Side-chain chemistry of a minibinder for an Exiguobacterium ABM domain

A binder at this site must cover nonpolar side chains while accommodating the charges and backbone polar groups that lie among them, on a surface assembled from strands, helices and loops. The target is an ABM domain-containing protein from Exiguobacterium, and the binder has 63 residues. Every structure and binding effect described here is a computational prediction, not a measurement.

Target sequence: MSYGLIGKLTAVPGERETLLAILLEAATAMEREPTCTAYRVNVSLDDESIVVYEVWESIEAHQQSLSLETTQTLIGKARPILANIERLAVFEPRDGH

Starting binder sequence: SNTLFEYFSKEEIEELMESNKKRLKEQFKKIDELSPKERKELYEFRINFYKMLRDYEEYLKKQ

The predicted pose of the binder on its target:
Amino acid sequence: MSYGLIGKLTAVPGERETLLAILLEAATAMEREPTCTAYRVNVSLDDESIVVYEVWESIEAHQQSLSLETTQTLIGKARPILANIERLAVFEPRDGH
Amino acid sequence: SNTLFEYFSKEEIEELMESNKKRLKEQFKKIDELSPKERKELYEFRINFYKMLRDYEEYLKKQ
């Protein structure tokens, strides 16, 4: 069953562009993951956060992606400049386009 | 799940919280030197710091 999630990440002051670059690198890395069907990085218009829209073949596929060396490297890069991560939504995609 | 603990170990979260607490303190010492934009970023940082603390405390209660 497809698994969708929306996350909200906020950087420490002055580091939003650094965090954005890390997340765009994550989006590029996820192009090589056949179980990831969407990974969209968005700059919020409401505040200083970055909003990431993800779709995976299953919740297990998403969980397995967190163990990838590339994912762990990107998480490690983000950690020192991260103020918060929130889950805004999880969902089952039904229709696209 | 999409919690903070999905991405980081307990130890990593505690280090992040301590580092950000120190950063928050240092930034507020300089608040009179900050531009209006920088002050807005600092206030948003404070909000997000306390959200992270709350989420950590809720996680500990469920263990």

In the starting model, the binder's N-terminal loop lies against target Leu66, Ile75, Arg79, Leu82 and Ile85. Its first helix reaches target Val12, Arg79, Pro80 and Leu82, while its second meets target residues including Thr10, Pro13, Glu48 and Asn84. Each trial makes substitutions in the current lead, the best binder so far, which is initially the starting design.

1. With Ser1→Asn + Leu4→Met, the binder is predicted to rank above the current lead. Both positions lie in the N-terminal loop. Asn1 brushes target Glu86 and Arg87, where serine grazed only Arg87, and Met4 rests on target Ile85 as leucine did. Flexible methionine may fit more comfortably, but these small contact changes do not explain the gain or assign it to either substitution. Both are carried forward.

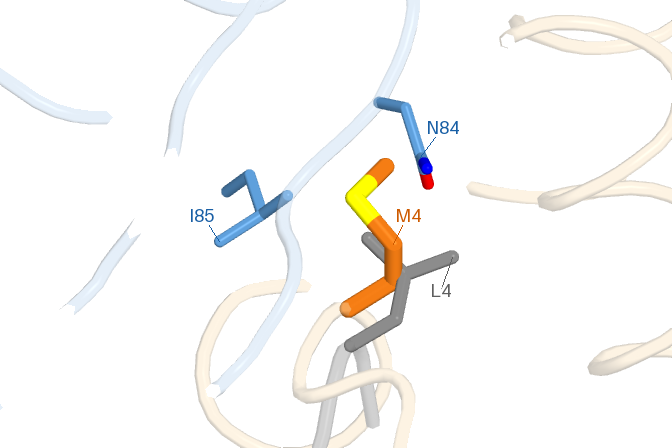
Leu4→Met beside target Asn84 and Ile85, with the old side chain gray, the new one orange and target residues blue. Dashes in these pictures mark polar contacts in a single prediction; a bond that most other predictions lack is treated as absent in the text.

2. The Arg23→Lys + Lys51→Met variant's predicted affinity is far lower than that of the current lead. In the first helix, Arg23 lay against target Val12 and hydrogen-bonded to the backbone of target Pro80; lysine, lacking the broad guanidinium group, only skims target Val12 and Pro13. In the second helix, Met51 gives up a salt bridge to target Glu86. Either loss could matter, and the lead is unchanged.

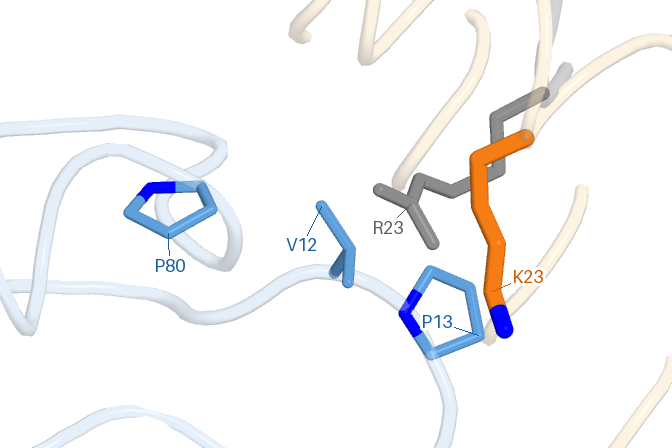
Arg23→Lys with target Val12, Pro13 and Pro80.

3. The Met4→Val + Asn20→Gln variant is predicted to be a far worse binder than the current lead. Val4 still contacts target Ile85, and Gln20, in the first helix, keeps the hydrogen bond to the backbone of target Leu82. Elsewhere, however, binder Arg23 loses its bond to target Pro80, and binder Asn48 leaves target Thr10 and Asn84. The longer amide may preserve its own bond by displacing its neighbours, although valine could also contribute.

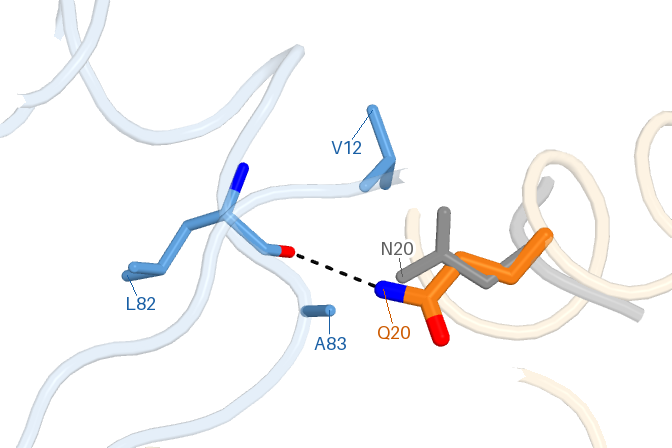
Asn20→Gln with target Val12, Leu82 and Ala83.

4. For Glu6→Tyr + Glu15→Trp, computed affinity falls far below that of the current lead. Glu6, in the loop, formed a salt bridge with target Arg87, whereas Glu15, in the first helix, had no stable partner. The variant cannot be placed reliably on the target, so its contacts are unknown. Exchanging two acids for bulky aromatics may cost both charge pairing and fit.

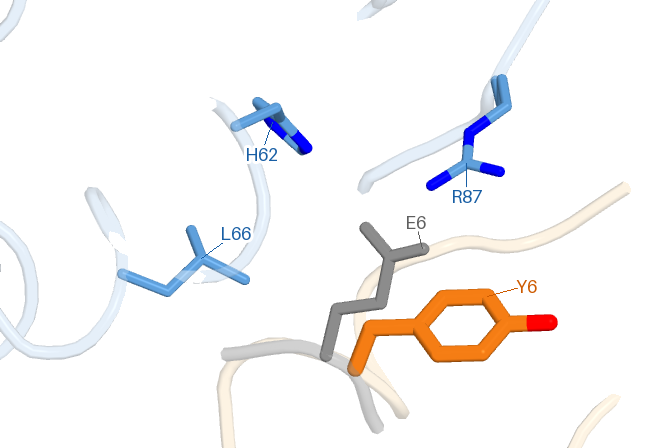
Glu6→Tyr with target His62, Leu66 and Arg87.

5. With Arg23→Phe alone, the binder is expected to rank far below the current lead. The ring lies against target Val12 and Pro13 but cannot hydrogen-bond to target Pro80. Other contacts rearrange, with binder Tyr7 leaving target Ile75 and binder Phe8 leaving target Arg79. Nonpolar contact apparently cannot replace arginine's combination of reach and polarity.

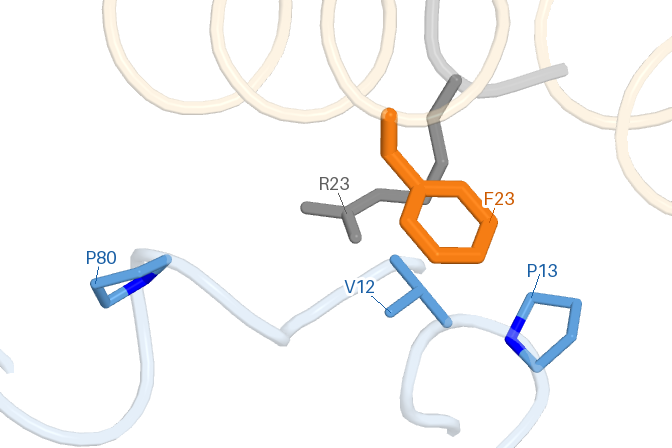
Arg23→Phe with target Val12, Pro13 and Pro80.

6. The Thr3→Ala variant's modelled affinity is higher than that of the current lead. Threonine at this loop position rested on target Arg87. Alanine keeps that contact, adds one with target Ile85 and forms a backbone-to-backbone hydrogen bond with the same residue, while binder Tyr7 gains a hydrogen bond to target Arg87. Removing the branched side chain plausibly lets the loop settle against the target strand. Ala3 is carried forward.

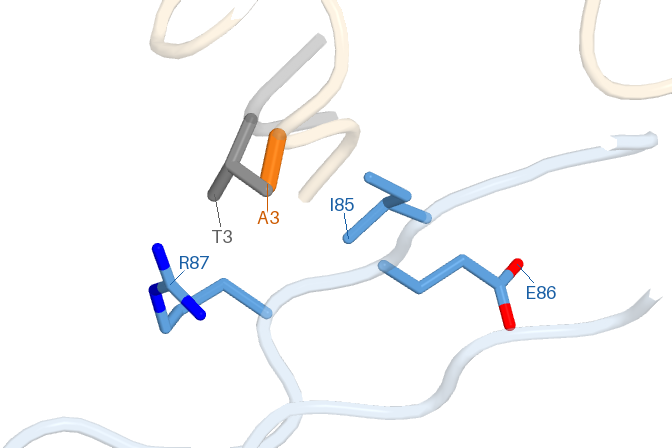
Thr3→Ala with target Ile85, Glu86 and Arg87.

7. The Leu16→Ala + Arg23→Thr variant is predicted to bind the target less well than the current lead. Leu16 covered target Leu82 and Arg23 reached target Val12 and Pro80, but neither shorter replacement maintains a contact. Binder Asn20 also loses its bond to the target Leu82 backbone. Shortening both side chains probably leaves the first helix poorly supported.

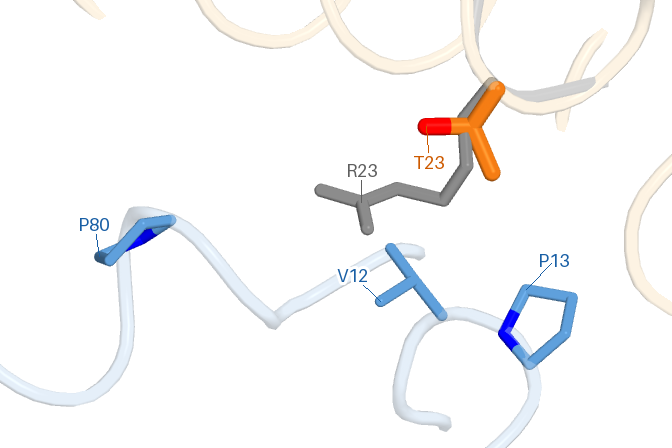
Arg23→Thr with target Val12, Pro13 and Pro80.

8. For Glu12→Gln + Asn20→Gln, predicted affinity is lower than that of the current lead. Neutral Gln12, in the first helix, still lies against target Arg79 but cannot form the salt bridge. Gln20 retains the bond to target Leu82, yet binder Arg23 and Asn48 again lose contacts with target Pro80 and Thr10, respectively. The lost charge and the longer amide are both plausible causes.

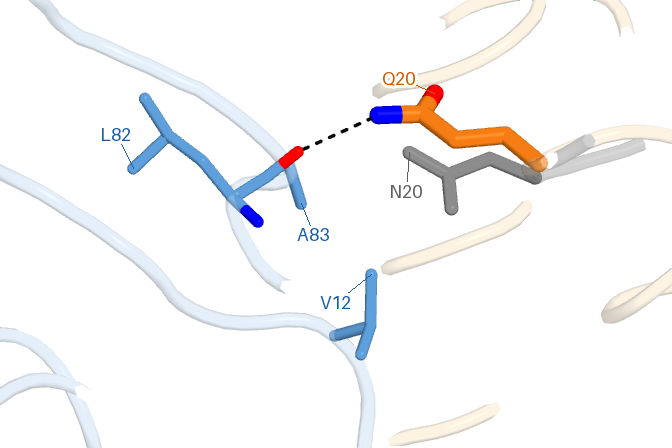
Asn20→Gln with target Val12, Leu82 and Ala83.

9. With Phe8→Met + Glu44→Leu, the binder is predicted to rank alongside the current lead, which is retained. In the loop, Met8 keeps only target Arg79 of the ring's three partners, releasing Ile75 and Leu82. In the second helix, Leu44 makes no lasting contact but removes an acid near target Asp47. Reduced repulsion may offset reduced packing. The bond from binder Arg23 to target Pro80 also disappears, so its loss need not be costly.

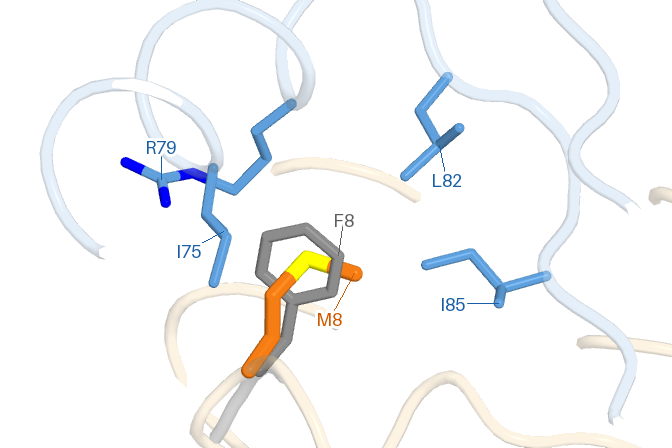
Phe8→Met with target Ile75, Arg79, Leu82 and Ile85.

10. The Glu6→Ser + Lys51→Tyr variant's computed affinity is lower than that of the current lead. Two salt bridges vanish together, those to target Arg87 and Glu86, respectively. Ser6 merely grazes target Leu66 and Arg87, Tyr51 finds no steady partner, and binder Tyr7 loses its hydrogen bond to target Arg87. Weaker polar pairing along this strand is a reasonable explanation.

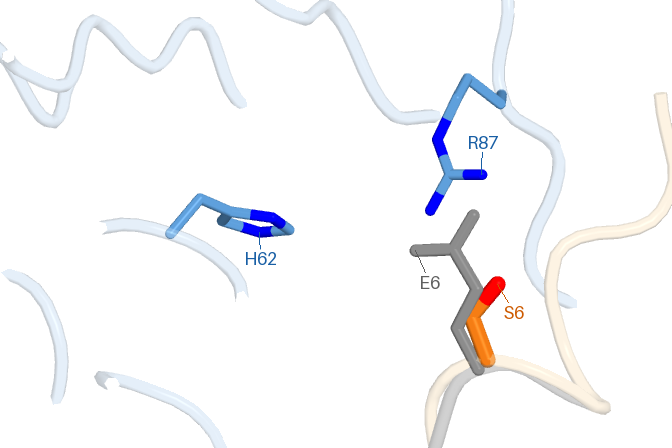
Glu6→Ser with target His62 and Arg87.

11. The Glu41→Asp + Asn48→Leu variant is predicted to be a better binder than the current lead. Both positions belong to the second helix. Asp41 remains near the like charge of target Glu48 but no longer presses against it. Leu48 meets target Thr10 and Asn84, as asparagine did, and may cover their nonpolar portions without burying an amide of its own. The gain comes despite loss of the salt bridge between binder Lys51 and target Glu86. Both substitutions are carried forward.

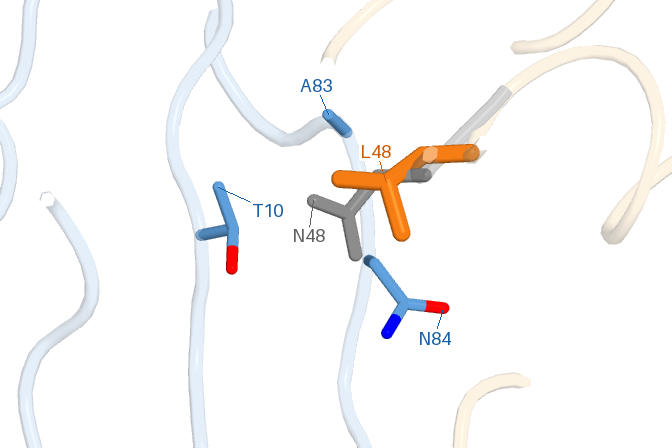
Asn48→Leu with target Thr10, Ala83 and Asn84.

12. For Ala3→Glu + Asn20→Ser, modelled affinity is far below that of the current lead. Glu3 keeps the backbone bond to target Ile85 and gains a salt bridge to target Arg87, but it loses contact with target Glu86, and binder Tyr7 no longer bonds to Arg87. Ser20 seems too short to reach the target Leu82 backbone. The new charge pair evidently does not compensate for these losses.

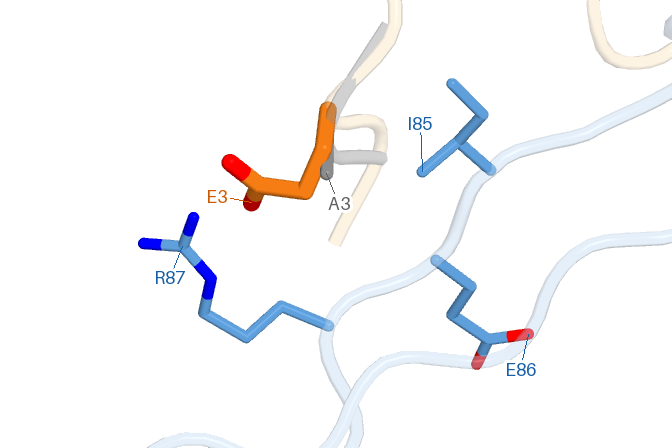
Ala3→Glu with target Ile85, Glu86 and Arg87.

13. With Asn20→Met + Leu48→Gln, the binder is expected to rank far below the current lead. Met20 trades the hydrogen bond to target Leu82 for nonpolar contact with target Ala83. Gln48 keeps target Thr10 but releases Asn84. A nonpolar group now occupies a hydrogen-bonding position and a polar one a packing position, and either mismatch could be responsible.

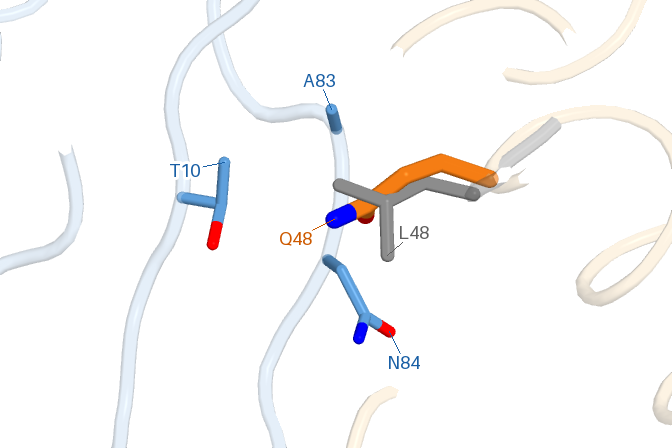
Leu48→Gln with target Thr10, Ala83 and Asn84.

14. The Ala3→Val + Glu12→Asp variant's predicted affinity is far lower than that of the current lead. Val3 preserves the backbone bond to target Ile85 but restores branching and loses contact with target Glu86. The shorter Asp12 touches target Arg79 without forming a salt bridge, and binder Glu15 takes over that pairing. Crowding at the strand or poorer charge geometry could underlie the decline.

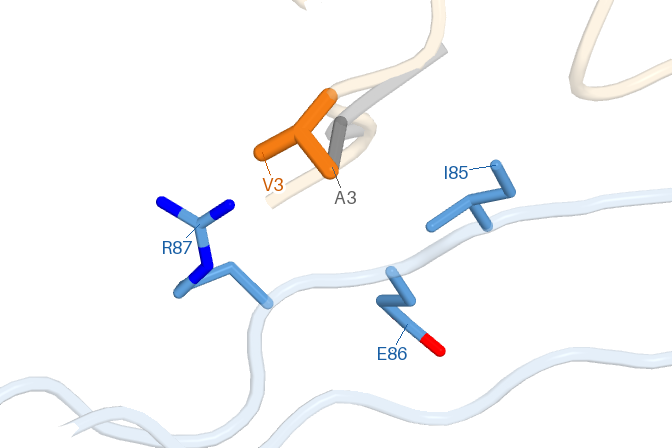
Ala3→Val with target Ile85, Glu86 and Arg87.

15. The Asn1→Ser + Asp41→Ser variant is predicted to bind about as well as the current lead, which is retained. In the lead, position 1 hydrogen-bonds to target Arg87 backbone to backbone, and serine does the same. Ser41 only brushes target Pro13 and Glu48 and removes a like-charge pairing, but binder Lys37 loses its salt bridge to that glutamate. These electrostatic changes may cancel.

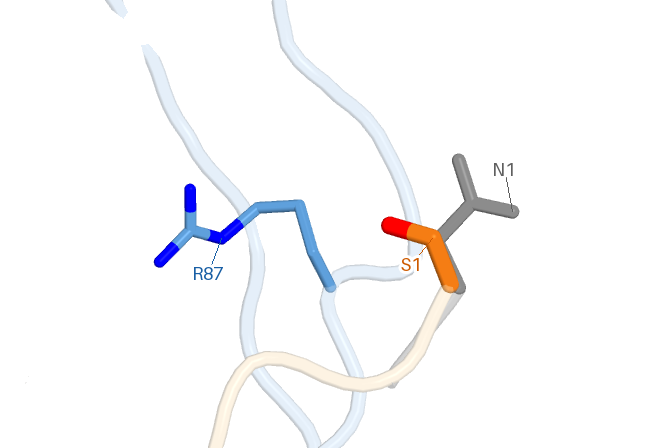
Asn1→Ser with target Arg87.

16. For Phe8→Tyr, computed affinity is similar to that of the current lead, and phenylalanine stays. The ring still covers target Ile75, Arg79 and Leu82, and its hydroxyl can now hydrogen-bond to the Ile75 backbone. Meanwhile, binder Ala3 and Tyr7 lose their contacts with target Arg87, possibly offsetting the added bond.

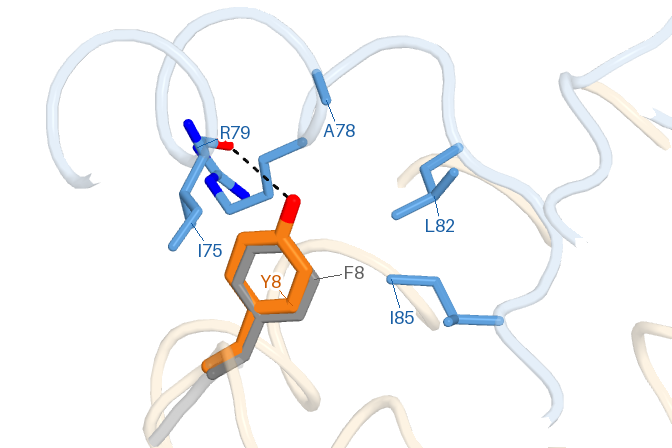
Phe8→Tyr with target Ile75, Ala78, Arg79, Leu82 and Ile85.

17. With Asn1→Ser + Leu48→Asn, the binder is predicted to rank below the current lead. Ser1 again keeps the backbone bond to target Arg87. Asn48 only grazes target Thr10 and leaves Asn84, although binder Asn2 gains a hydrogen bond to that residue. Because Ser1 was tolerated in trial 15, the loss of leucine's packing is the likelier cause.

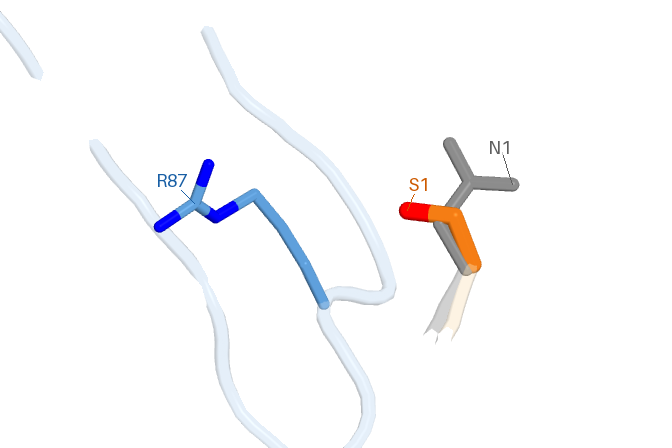
Asn1→Ser with target Arg87.

The best design overall is that of trial 11, which carries Ser1→Asn + Thr3→Ala + Leu4→Met + Glu41→Asp + Asn48→Leu. It is predicted to bind far better than the starting design, and its interface is modelled with confidence.

Final binder sequence: NNAMFEYFSKEEIEELMESNKKRLKEQFKKIDELSPKERKDLYEFRILFYKMLRDYEEYLKKQ

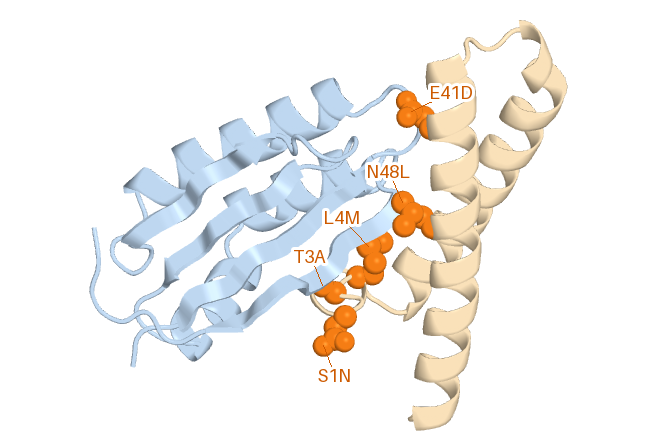
The final complex, with the target pale blue, the binder pale orange and the side chains that differ from the start as orange spheres.

The predictions favor a binder loop that pairs its backbone with target Ile85 and Arg87. Small Ala3 suits this arrangement, whereas threonine scores lower, as do variants containing valine or glutamate there. Binder Met4, Tyr7 and Phe8 together cover target Leu66, Ile75, Leu82 and Ile85, with tyrosine tolerated at position 8 and serine at position 1.

On the binder's helices, the predictions favor a short amide at position 20 for the target Leu82 backbone and arginine at position 23 beside target Val12. Nonpolar Leu48 appears to suit target Thr10 and Asn84, while binder Phe45, never varied, covers target Val12, Pro13 and Ala83. Glutamates at binder positions 6 and 12 complement target Arg87 and Arg79. The evidence at positions 6, 12, 20 and 48 comes only from paired substitutions and is therefore less certain. On these predictions, a design should avoid bulk at position 3, amides at 48, loss of either glutamate, and replacement of Asn20 or Arg23, even where the replacement offers a new contact.